Editing a helical minibinder against RimM

A methionine, with its long and flexible sulfur-bearing side chain, lay near one end of the site studied on ribosome maturation factor RimM from Bacilli. Beside it, strands carried valine, leucine and proline side chains, bordered by loops rich in aspartate and glutamate. Every structure and outcome here was computed rather than measured, with binding judged from predicted complexes.

Target sequence: MTKENYFKVGTIVNTHGIRGEVKIMAITDFAADRFKKGAALQIETKQGFVPVTVQSSRLHKNMWLVLFEGVTNINEIEKYKTNDIYVYGEAREALGDDEYYYDEIIDSRVVSLSGEAIGVVSEIMTTGANDVWVVKRPGQSDALIPMIDDVVKSVDVANKLITIDVLEGLLD

Starting binder sequence: MSERERFLRIFKRVIKKLLERLKKLSEERGEDDDPYRRFKKRAEKVFEEKDEEAYIKLYLELIRALKR

Folding the sequences together gives this model.
């Protein structure tokens, strides 16, 4: 197994508690996102990468306390002390304001300024200078939403929620 | 139909509706329809060029004109 597309996010420095939490020293600016519930991580061992999934995490004294799914006691994870932990996939740099990765937008819920549900982003169309988001609407034709400040008012990446000003004709 | 063609078709239809509304507003207010004529002439050129950015710009300017 090659290390291509594995990116280090921290080191397991100790165990914590009897339930099998590990104490991770993070080396990523995106630690809260990397250690969120459901995150897929890889522990590097001499035998290769061991896949684990985050069940819970919390920040304590500048360290991340992480419990992995399926771990019920300290004996199951004590062997991973001093091992590095990775994400599999392309490492991401922070984008500028108003720039988003494809997977931050796909499957996001779209609402109006009044909070009315419009649909879910299913596709991103490239049209040169502006991307256009295809929004699937239950029982209705797709809406085409240009990614421009007059229309897109907020993008909440953490909650997968996009708010738009429904200008005349956008939903026709 | 390609994504580009779908975008152009939808926004052309929307732009034409906004132009008609602009014309009707001028009539209701008893005003010169000069803004309508300028937008209509510009729209004809934009539609010939099939440039998505130009469609978006025209759409936004029409929205702003209708709010005045």
């Amino acid at each position: 197994m090659t290390k291509e597309n594995y990116f280090k996010v921290g080191t397991i420095v100790n165990t914590h508690g009897i339930r099998g939490e590990v104490k991770i020293m993070a080396i990523t600016d995106f630690a809260a996102d990397r250690f969120k519930k459901g995150a897929a991580l890889q522990i590097e061992t001499k035998q290769g990468f061991v896949p684990v999934t985050v069940q819970s995490s919390r920040l304590h004294k500048n360290m991340w306390l992480v419990l992995f799914e399926g771990v019920t006691n300290i004996n199951e994870i004590e062997k991973y002390k001093t091992n590095d932990i990775y994400v599999y996939g392309e490492a991401r740099e922070a984008l500028g304001d108003d720039e988003y990765y494809y997977d931050e937008i796909i499957d996001s819920r779209v609402v109006s300024l009044s909070g009315e549900a419009i649909g879910v982003v299913s596709e991103i169309m490239t049209t040169g200078a502006n991307d256009v988001w295809v929004v699937k609407r239950p029982g209705q034709s797709d809406a085409l939403i240009p990614m421009i400040d007059d229309v897109v008012k907020s993008v909440d990446v953490a909650n997968k929620l996009i708010t738009i000003d429904v200008l005349e004709g956008l939903l026709d | 139909m390609s994504e580009r063609e779908r975008f152009l078709r939808i926004f052309k239809r929307v732009i034409k509706k906004l132009l008609e509304r602009l014309k009707k507003l001028s009539e209701e207010r008893g005003e010169d329809d000069d803004p309508y004529r300028r937008f209509k002439k510009r729209a004809e050129k934009v539609f010939e060029e099939k440039d998505e950015e130009a469609y978006i710009k025209l759409y936004l300017e029409l929205i702003r004109a209708l709010k005045r």

The binder had 68 residues, so all higher numbers below belong to the target. Its first helix ran from target Glu123 and Met125 past Leu144 to the loop around Glu168, while its third helix reached from Thr127 to Asp150 and Leu167. A script chose the edits, and each mutant was made from and compared with the parent, the best design up to that point.

The first mutant carried E3Q in helix 1, where binder Glu3 rested against Met125, close to the like charge of target Glu123. The edit yielded a binder predicted to grip the target more firmly, and it became the parent. Gln3 kept the Met125 contact and hydrogen bonded to Glu123, probably replacing a repulsion with an attraction at almost no change in size.

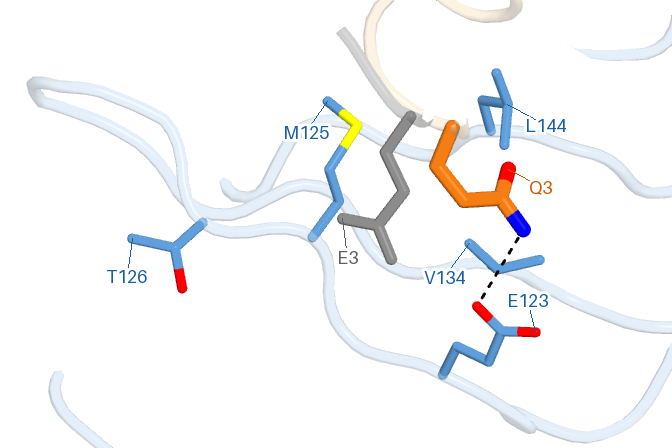
E3Q near target Glu123 and Met125, with the old side chain in gray, the new one in orange and target residues in blue. Throughout, dashed lines are the polar contacts of just the one model drawn; a bond that most other predictions lack is treated as absent in the text.

Q3A, L60R and R64K came together. Gln3 had bonded to Glu123, while in helix 3 Leu60 had touched Ile148 and Asp150, and Arg64 had formed a salt bridge with Asp150. Incorporating these edits sharply reduced predicted affinity, and the parent stayed. The mutant could not be placed reliably on the target. Putting a charge against nonpolar Ile148 was one possible cause.

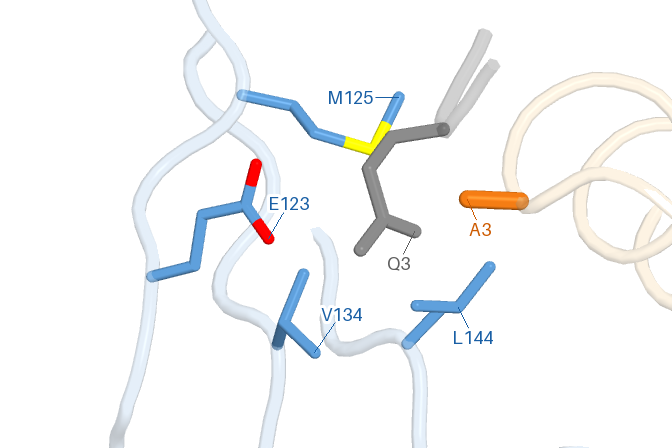
Q3A with target Glu123, Met125 and Val134.

The next mutant combined K17R, L25V, E53A and L60V. In helix 1, Lys17 had paired with Asp172 and Leu25 had no stable target contact; in helix 3, Glu53 had touched Ala129, and Leu60 had touched Ile148 and Asp150. This variant was a keeper, modelled to bind far better, and became the parent.

The binder shifted on the target. Arg17 retained the salt bridge and added a hydrogen bond to the Gly169 backbone, something its broad guanidinium group suited. Val60 settled against Asn130 and Ile148, Ala53 only grazed the target, and Val25 stayed clear. Binder Phe7 moved from Val132 toward Glu123 and Val134. Smaller helix 3 side chains may have allowed a better seating, though no edit could be credited alone.

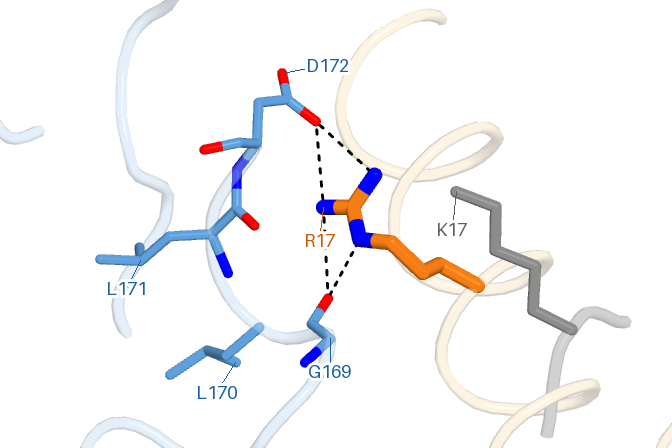
K17R beside the target loop from Gly169 to Asp172.

R6E, L18N and E52D altered Arg6, which paired with Asp142 near Lys136, along with Leu18 against Gly169 and Glu52 against Met125. They yielded a binder expected to hold far less firmly, which was discarded. No trustworthy arrangement of the complex emerged. Reversing the charge beside Asp142, making a nonpolar contact polar and shortening the reach to Met125 could each have contributed.

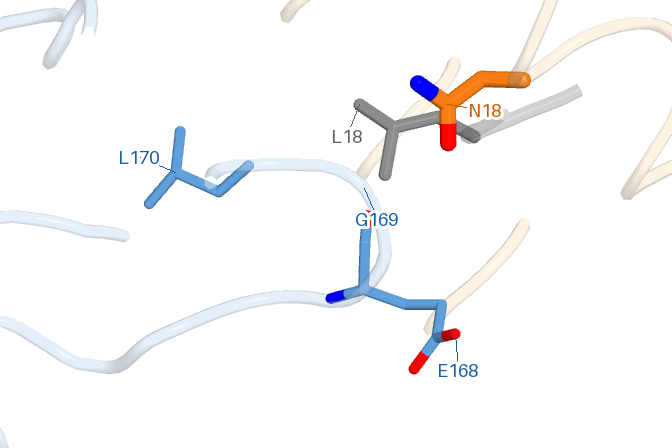
L18N with target Glu168, Gly169 and Leu170.

F7L, I56V and L66V each made a nonpolar side chain smaller. Phe7 had lain across Glu123, Met125, Val134 and Leu144; Ile56 had met Thr127, Ala129, Asn130 and Val132; and Leu66, late in helix 3, had no regular target partner. Incorporating the three boosted computed affinity, and all were carried forward in a new parent.

Leu7 touched only Val134, Val56 gave up Thr127, and Val66 reached Leu167. Binder Tyr59 gained contact with Leu144, although Arg13 and Arg17 lost their salt bridges to Asp172. A better nonpolar fit may have outweighed those losses, but the share of each edit was unknown.

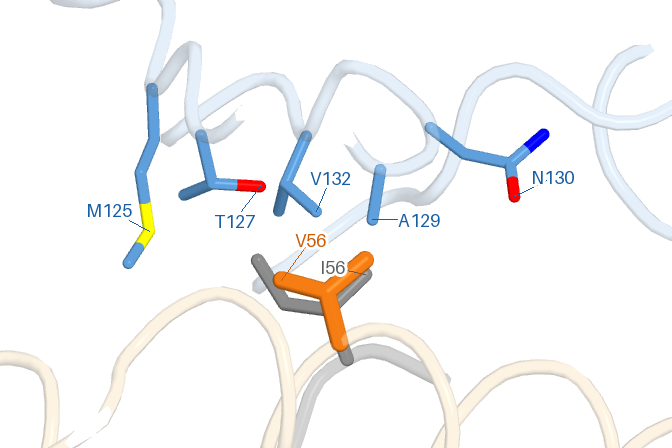
I56V among target Thr127, Ala129, Asn130 and Val132.

Q3R replaced the glutamine that hydrogen bonded to target Glu123. The variant showed neither gain nor loss in predicted binding and was not adopted. Arg3 formed a salt bridge with Glu123, while at the far end Val66 lost Leu167 and Arg64 lay less closely against Asp150. A charge pair at the edge of a site, competing with water, may have been worth no more than the hydrogen bond.

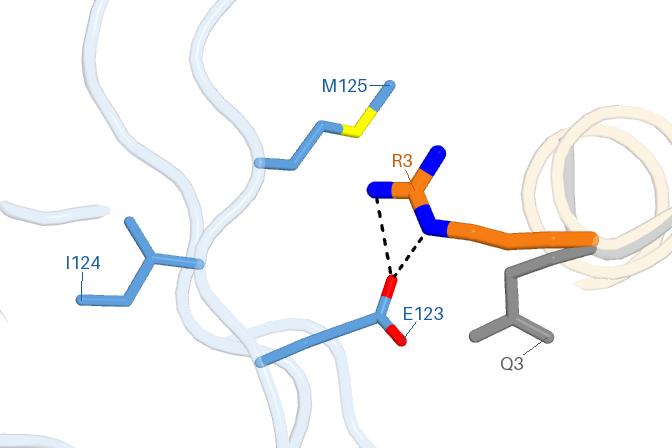
Q3R beside target Glu123, Ile124 and Met125.

Q3R was then joined by I10A and Y59F. Besides the Gln3 bond to Glu123, these affected Ile10, against Asp142 and Leu144, and Tyr59, which bonded to the Leu144 backbone and nestled among Leu144, Pro146 and Leu170. The resulting binder was modelled to grip about as firmly as the parent, which was retained. Arg3 paired with Glu123, Ala10 still touched Leu144, and Phe59 kept the ring's contacts, suggesting that the ring mattered more than its hydroxyl.

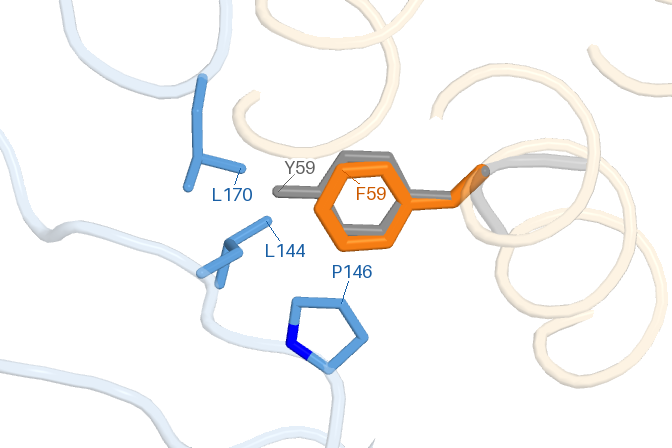
Y59F with target Leu144, Pro146 and Leu170.

Another mutant put Q3R and Y59F, again replacing the hydrogen bond partners of Glu123 and Leu144, together with F39L. Phe39 sat in helix 2 without lasting target contact. Incorporating these edits left predicted affinity essentially unaltered, and the parent stood. Arg3 and Phe59 behaved as before, and Leu39 remained off the interface, where the smaller side chain was apparently tolerated.

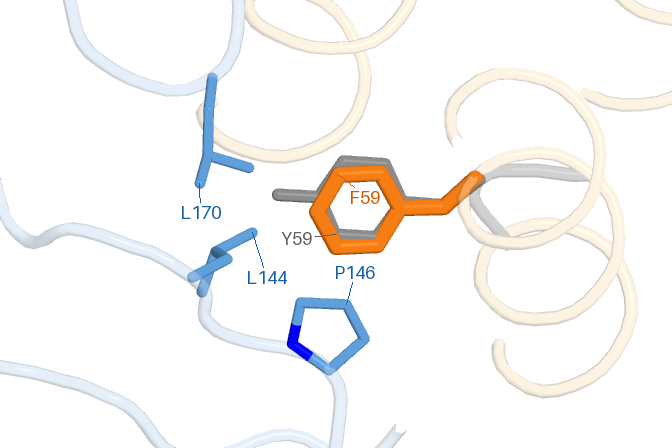
Target Leu144, Pro146 and Leu170 around the Y59F edit.

Q3H, I10L and V66F changed the binder residues facing Glu123, the Asp142 and Leu144 pair, and Leu167, respectively. This variant was dropped, as it was predicted to bind worse. His3 still bonded to Glu123, but Leu10 touched only Leu144, Phe66 lost Leu167, and binder Lys67 lost its bond to the Asp150 backbone. Since positions 3 and 10 had accepted other changes, the bulky ring at 66 was the likeliest cause, though it was not tested alone.

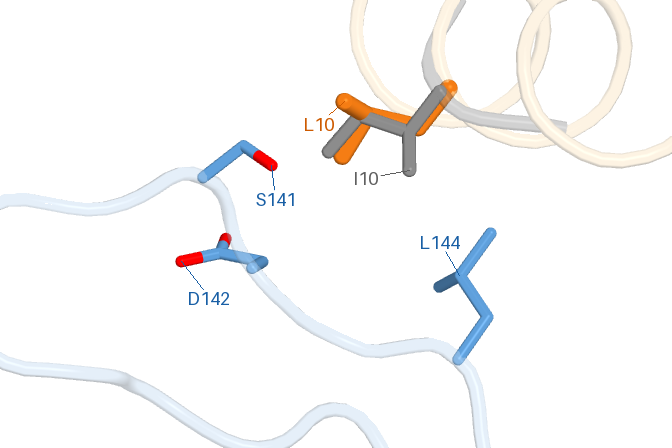
I10L near target Ser141, Asp142 and Leu144.

R6L removed a helix 1 arginine that paired with target Asp142 but also sat near positive Lys136. It yielded a binder expected to hold about as firmly as the parent, and was not kept. Leu6 made no consistent target contact, so losing an attraction and a repulsion together may have roughly cancelled out.

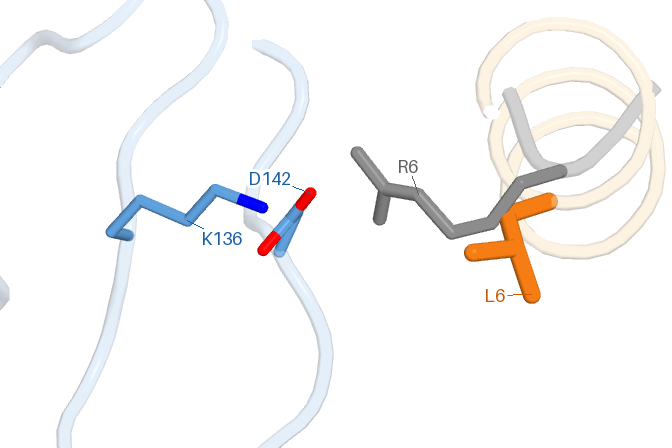
R6L with target Lys136 and Asp142.

F11R, L18Y, R64I and K67P spanned both contact helices. Phe11 had covered Met125, Val132 and Leu144, and Leu18 had touched Gly169. Arg64 had paired with Asp150, and Lys67 had engaged Asp165 and the Asp150 backbone. Incorporating the set greatly reduced computed affinity, and it was rejected. Its position on the target was too uncertain to read contacts from. Plausible causes included a charge in the nonpolar patch, lost salt bridges and a proline disturbing the end of helix 3.

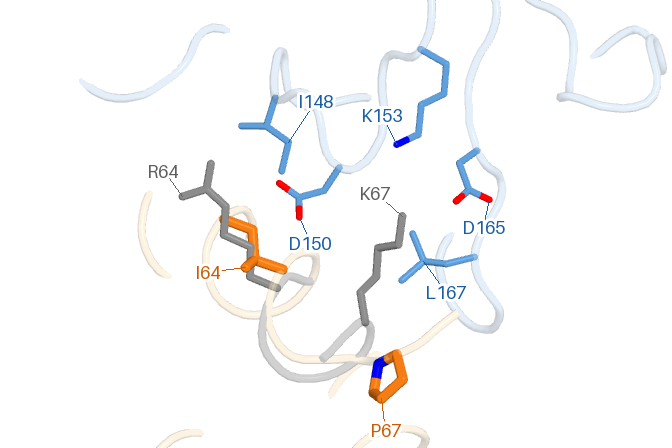
K67P and R64I laid onto the parent's pose, near target Asp150, Lys153 and Asp165.

Y59F was then made alone, removing the hydroxyl that bonded to the target's Leu144 backbone. The variant brought no predicted gain or loss, and tyrosine stayed. Phe59 still lay among Leu144, Pro146 and Leu170, supporting the inference that the hydrogen bond added little.

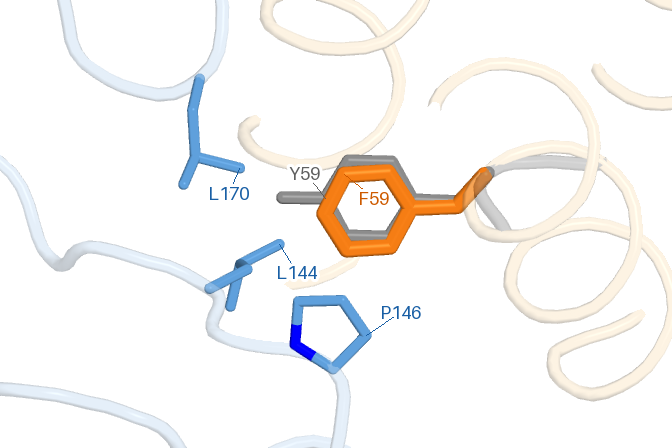
The single Y59F edit beside target Leu144, Pro146 and Leu170.

R6Q, R21K and I63V followed. Arg6 had paired with Asp142 and Arg21 with Glu168, while Ile63 in helix 3 had fitted among Pro146, Val151 and Leu167. The edits yielded a binder modelled to grip far less firmly, so the parent remained. Gln6 lost touch with the target, Lys21 preserved its salt bridge, and Val63 met Ile148 instead of its former partners. Binder Val66 also lost Leu167. Because Arg6 had been dispensable in R6L, suspicion fell mainly on the shorter side chain at 63, although R21K could not be excluded.

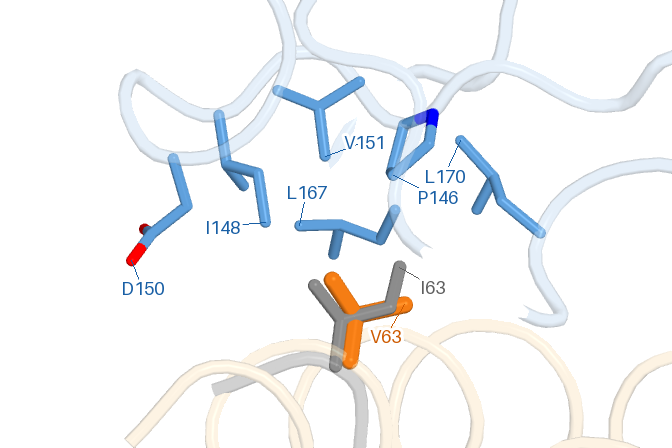
I63V among target Pro146, Ile148, Val151 and Leu167.

I10Y, F11W and R21A all fell in helix 1, where Ile10 had touched Asp142 and Leu144, Phe11 had covered Met125, Val132 and Leu144, and Arg21 had paired with Glu168. Incorporating them cut predicted affinity steeply, and they were set aside. No dependable binding geometry was found. The larger rings may have crowded the surface around Leu144, and alanine could not have maintained the salt bridge.

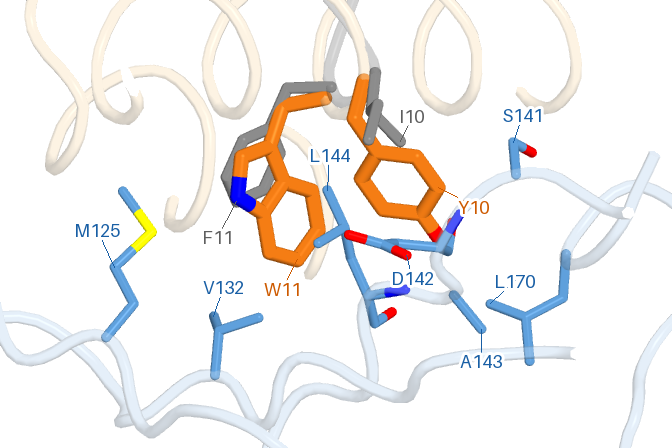
F11W and I10Y laid onto the parent's pose, with target Met125, Val132, Asp142 and Leu144.

E27K reversed a charge late in helix 1, where Glu27 had no settled target contact. The variant was computed to bind neither better nor worse and was not taken up. Lys27 found no partner either, probably lying too far from the acidic loops for its charge to matter.

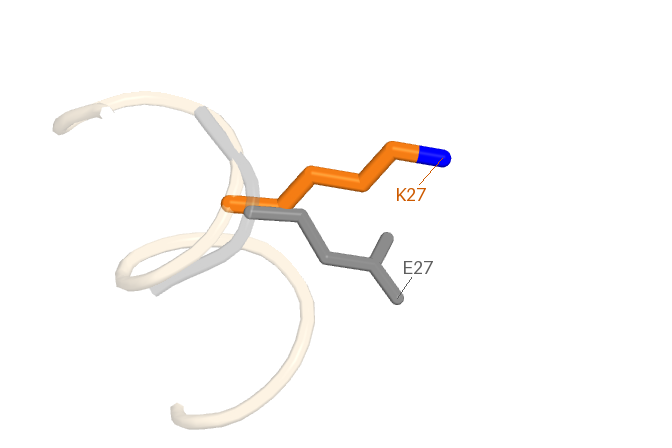
E27K, with no target residue near enough to be drawn.

I10A on its own trimmed the side chain that lay against target Asp142 and Leu144. It yielded a binder with much the same predicted grip, leaving the parent in place. Ala10 still reached Leu144, which suggested that the rest of the isoleucine contributed little.

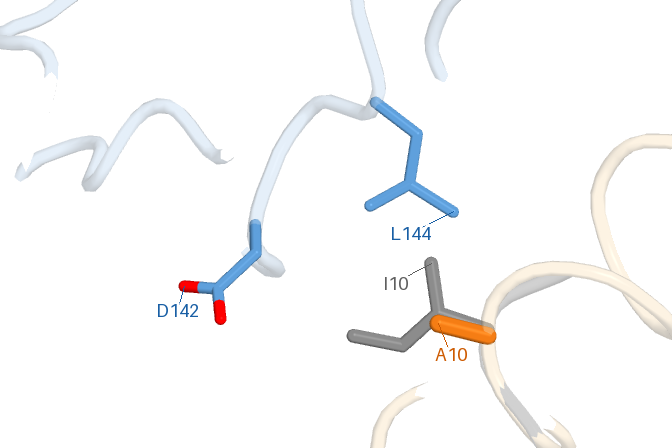
I10A beside target Asp142 and Leu144.

V56R, V60R and I63V ran along one face of helix 3. Val56 had touched Ala129, Asn130 and Val132, Val60 had met Asn130 and Ile148, and Ile63 had sat among Pro146, Val151 and Leu167. Incorporating them lowered expected affinity by a wide margin, and none was kept. The prediction did not settle on a credible complex. Long, charged arginines probably could not fit where valines had, and I63V may have added to the loss.

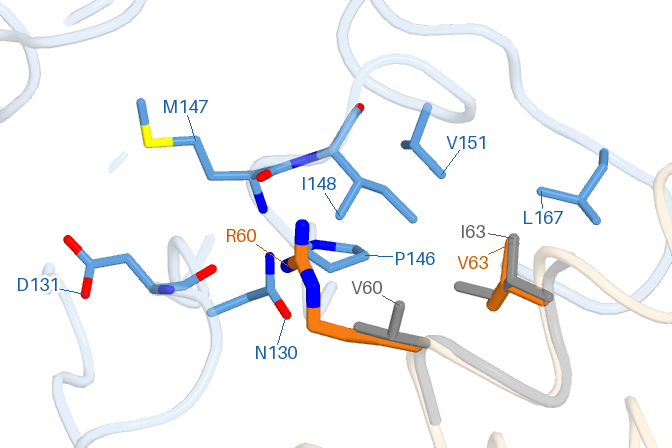
I63V and V60R laid onto the parent's pose, near target Asn130, Pro146, Ile148 and Val151.

Q3Y put an aromatic side chain in place of the glutamine bonded to target Glu123. The variant was level with the parent in predicted binding and did not replace it. Tyr3 both bonded to Glu123 and leaned against it, consistent with a position that accepted varied hydrogen bond donors once the negative charge was gone.

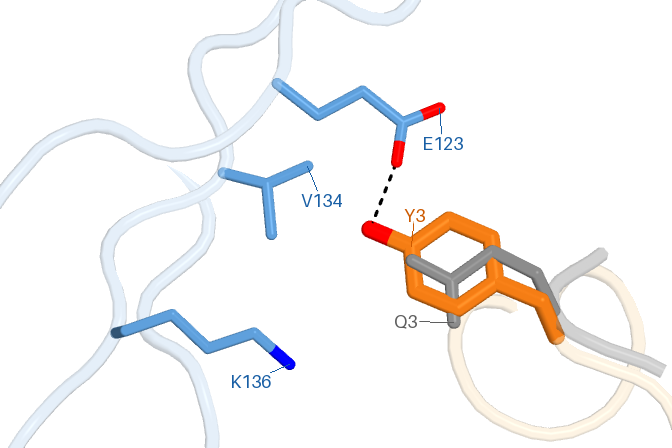
Q3Y with target Glu123, Val134 and Lys136.

F11I, R13P and A53E changed Phe11, which covered Met125, Val132 and Leu144, and two residues with only glancing contacts, Arg13 at Ser141 and Ala53 at Thr127 and Ala129. They yielded a binder predicted to hold far less firmly, which was dropped. Ile11 reached only Leu144, Glu53 touched Gly128, and binder Arg17 lost its bond to the Leu170 backbone. Pro13 was out of contact but may have distorted helix 1. That and the missing ring were both likely causes, and the effect of A53E could not be separated from them.

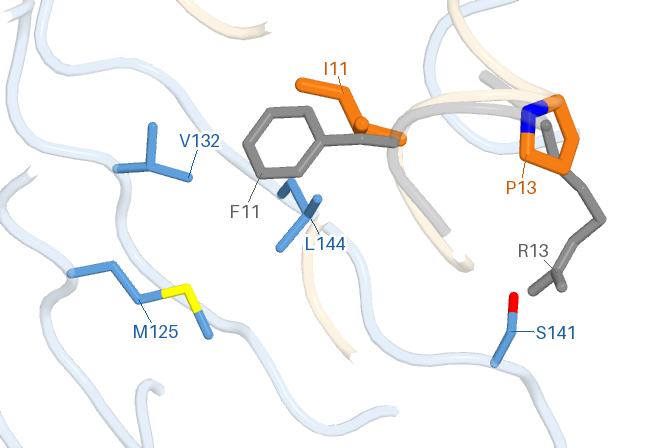
F11I and R13P with target Met125, Val132, Ser141 and Leu144.

The best design overall was the parent established by the fifth mutant, carrying E3Q, F7L, K17R, L25V, E53A, I56V, L60V and L66V. It was predicted to bind far better than the starting design, and its interface was modelled with confidence.

Final binder sequence: MSQRERLLRIFKRVIKRLLERLKKVSEERGEDDDPYRRFKKRAEKVFEEKDEAAYVKLYVELIRAVKR

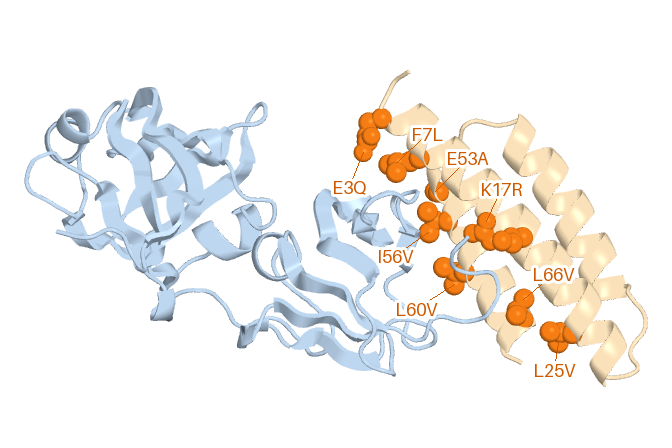
The whole final complex, with the target in pale blue, the binder in pale orange and side chains that differ from the start as orange spheres.

Overall, the predictions favored a closely fitted nonpolar center on binder helices 1 and 3. It comprised Phe11 over target Met125, Val132 and Leu144, tyrosine or phenylalanine at 59 against Leu144, Pro146 and Leu170, and Ile63 among Pro146, Val151 and Leu167. Modest side chains suited the surroundings, with leucine at 7, alanine at 53 and valine at 56, 60 and 66. Most of these preferences were inferred from grouped edits.

Around that center, the favored designs met the target's acidic rim with a neutral or positive hydrogen bond donor at 3 facing Glu123, Arg17 on the backbone of Gly169 and Leu170, Arg21 at Glu168, and Arg64 and Lys67 at Asp150 and Asp165. The charge at 6, the bulk of Ile10, the sign of the charge at 27 and the Tyr59 hydroxyl mattered little. The predictions argued against glutamate at 3 and, less directly, against arginine at 11, 56 or 60, resizing Phe11, shortening Ile63, a large ring at 66 and proline in either contact helix.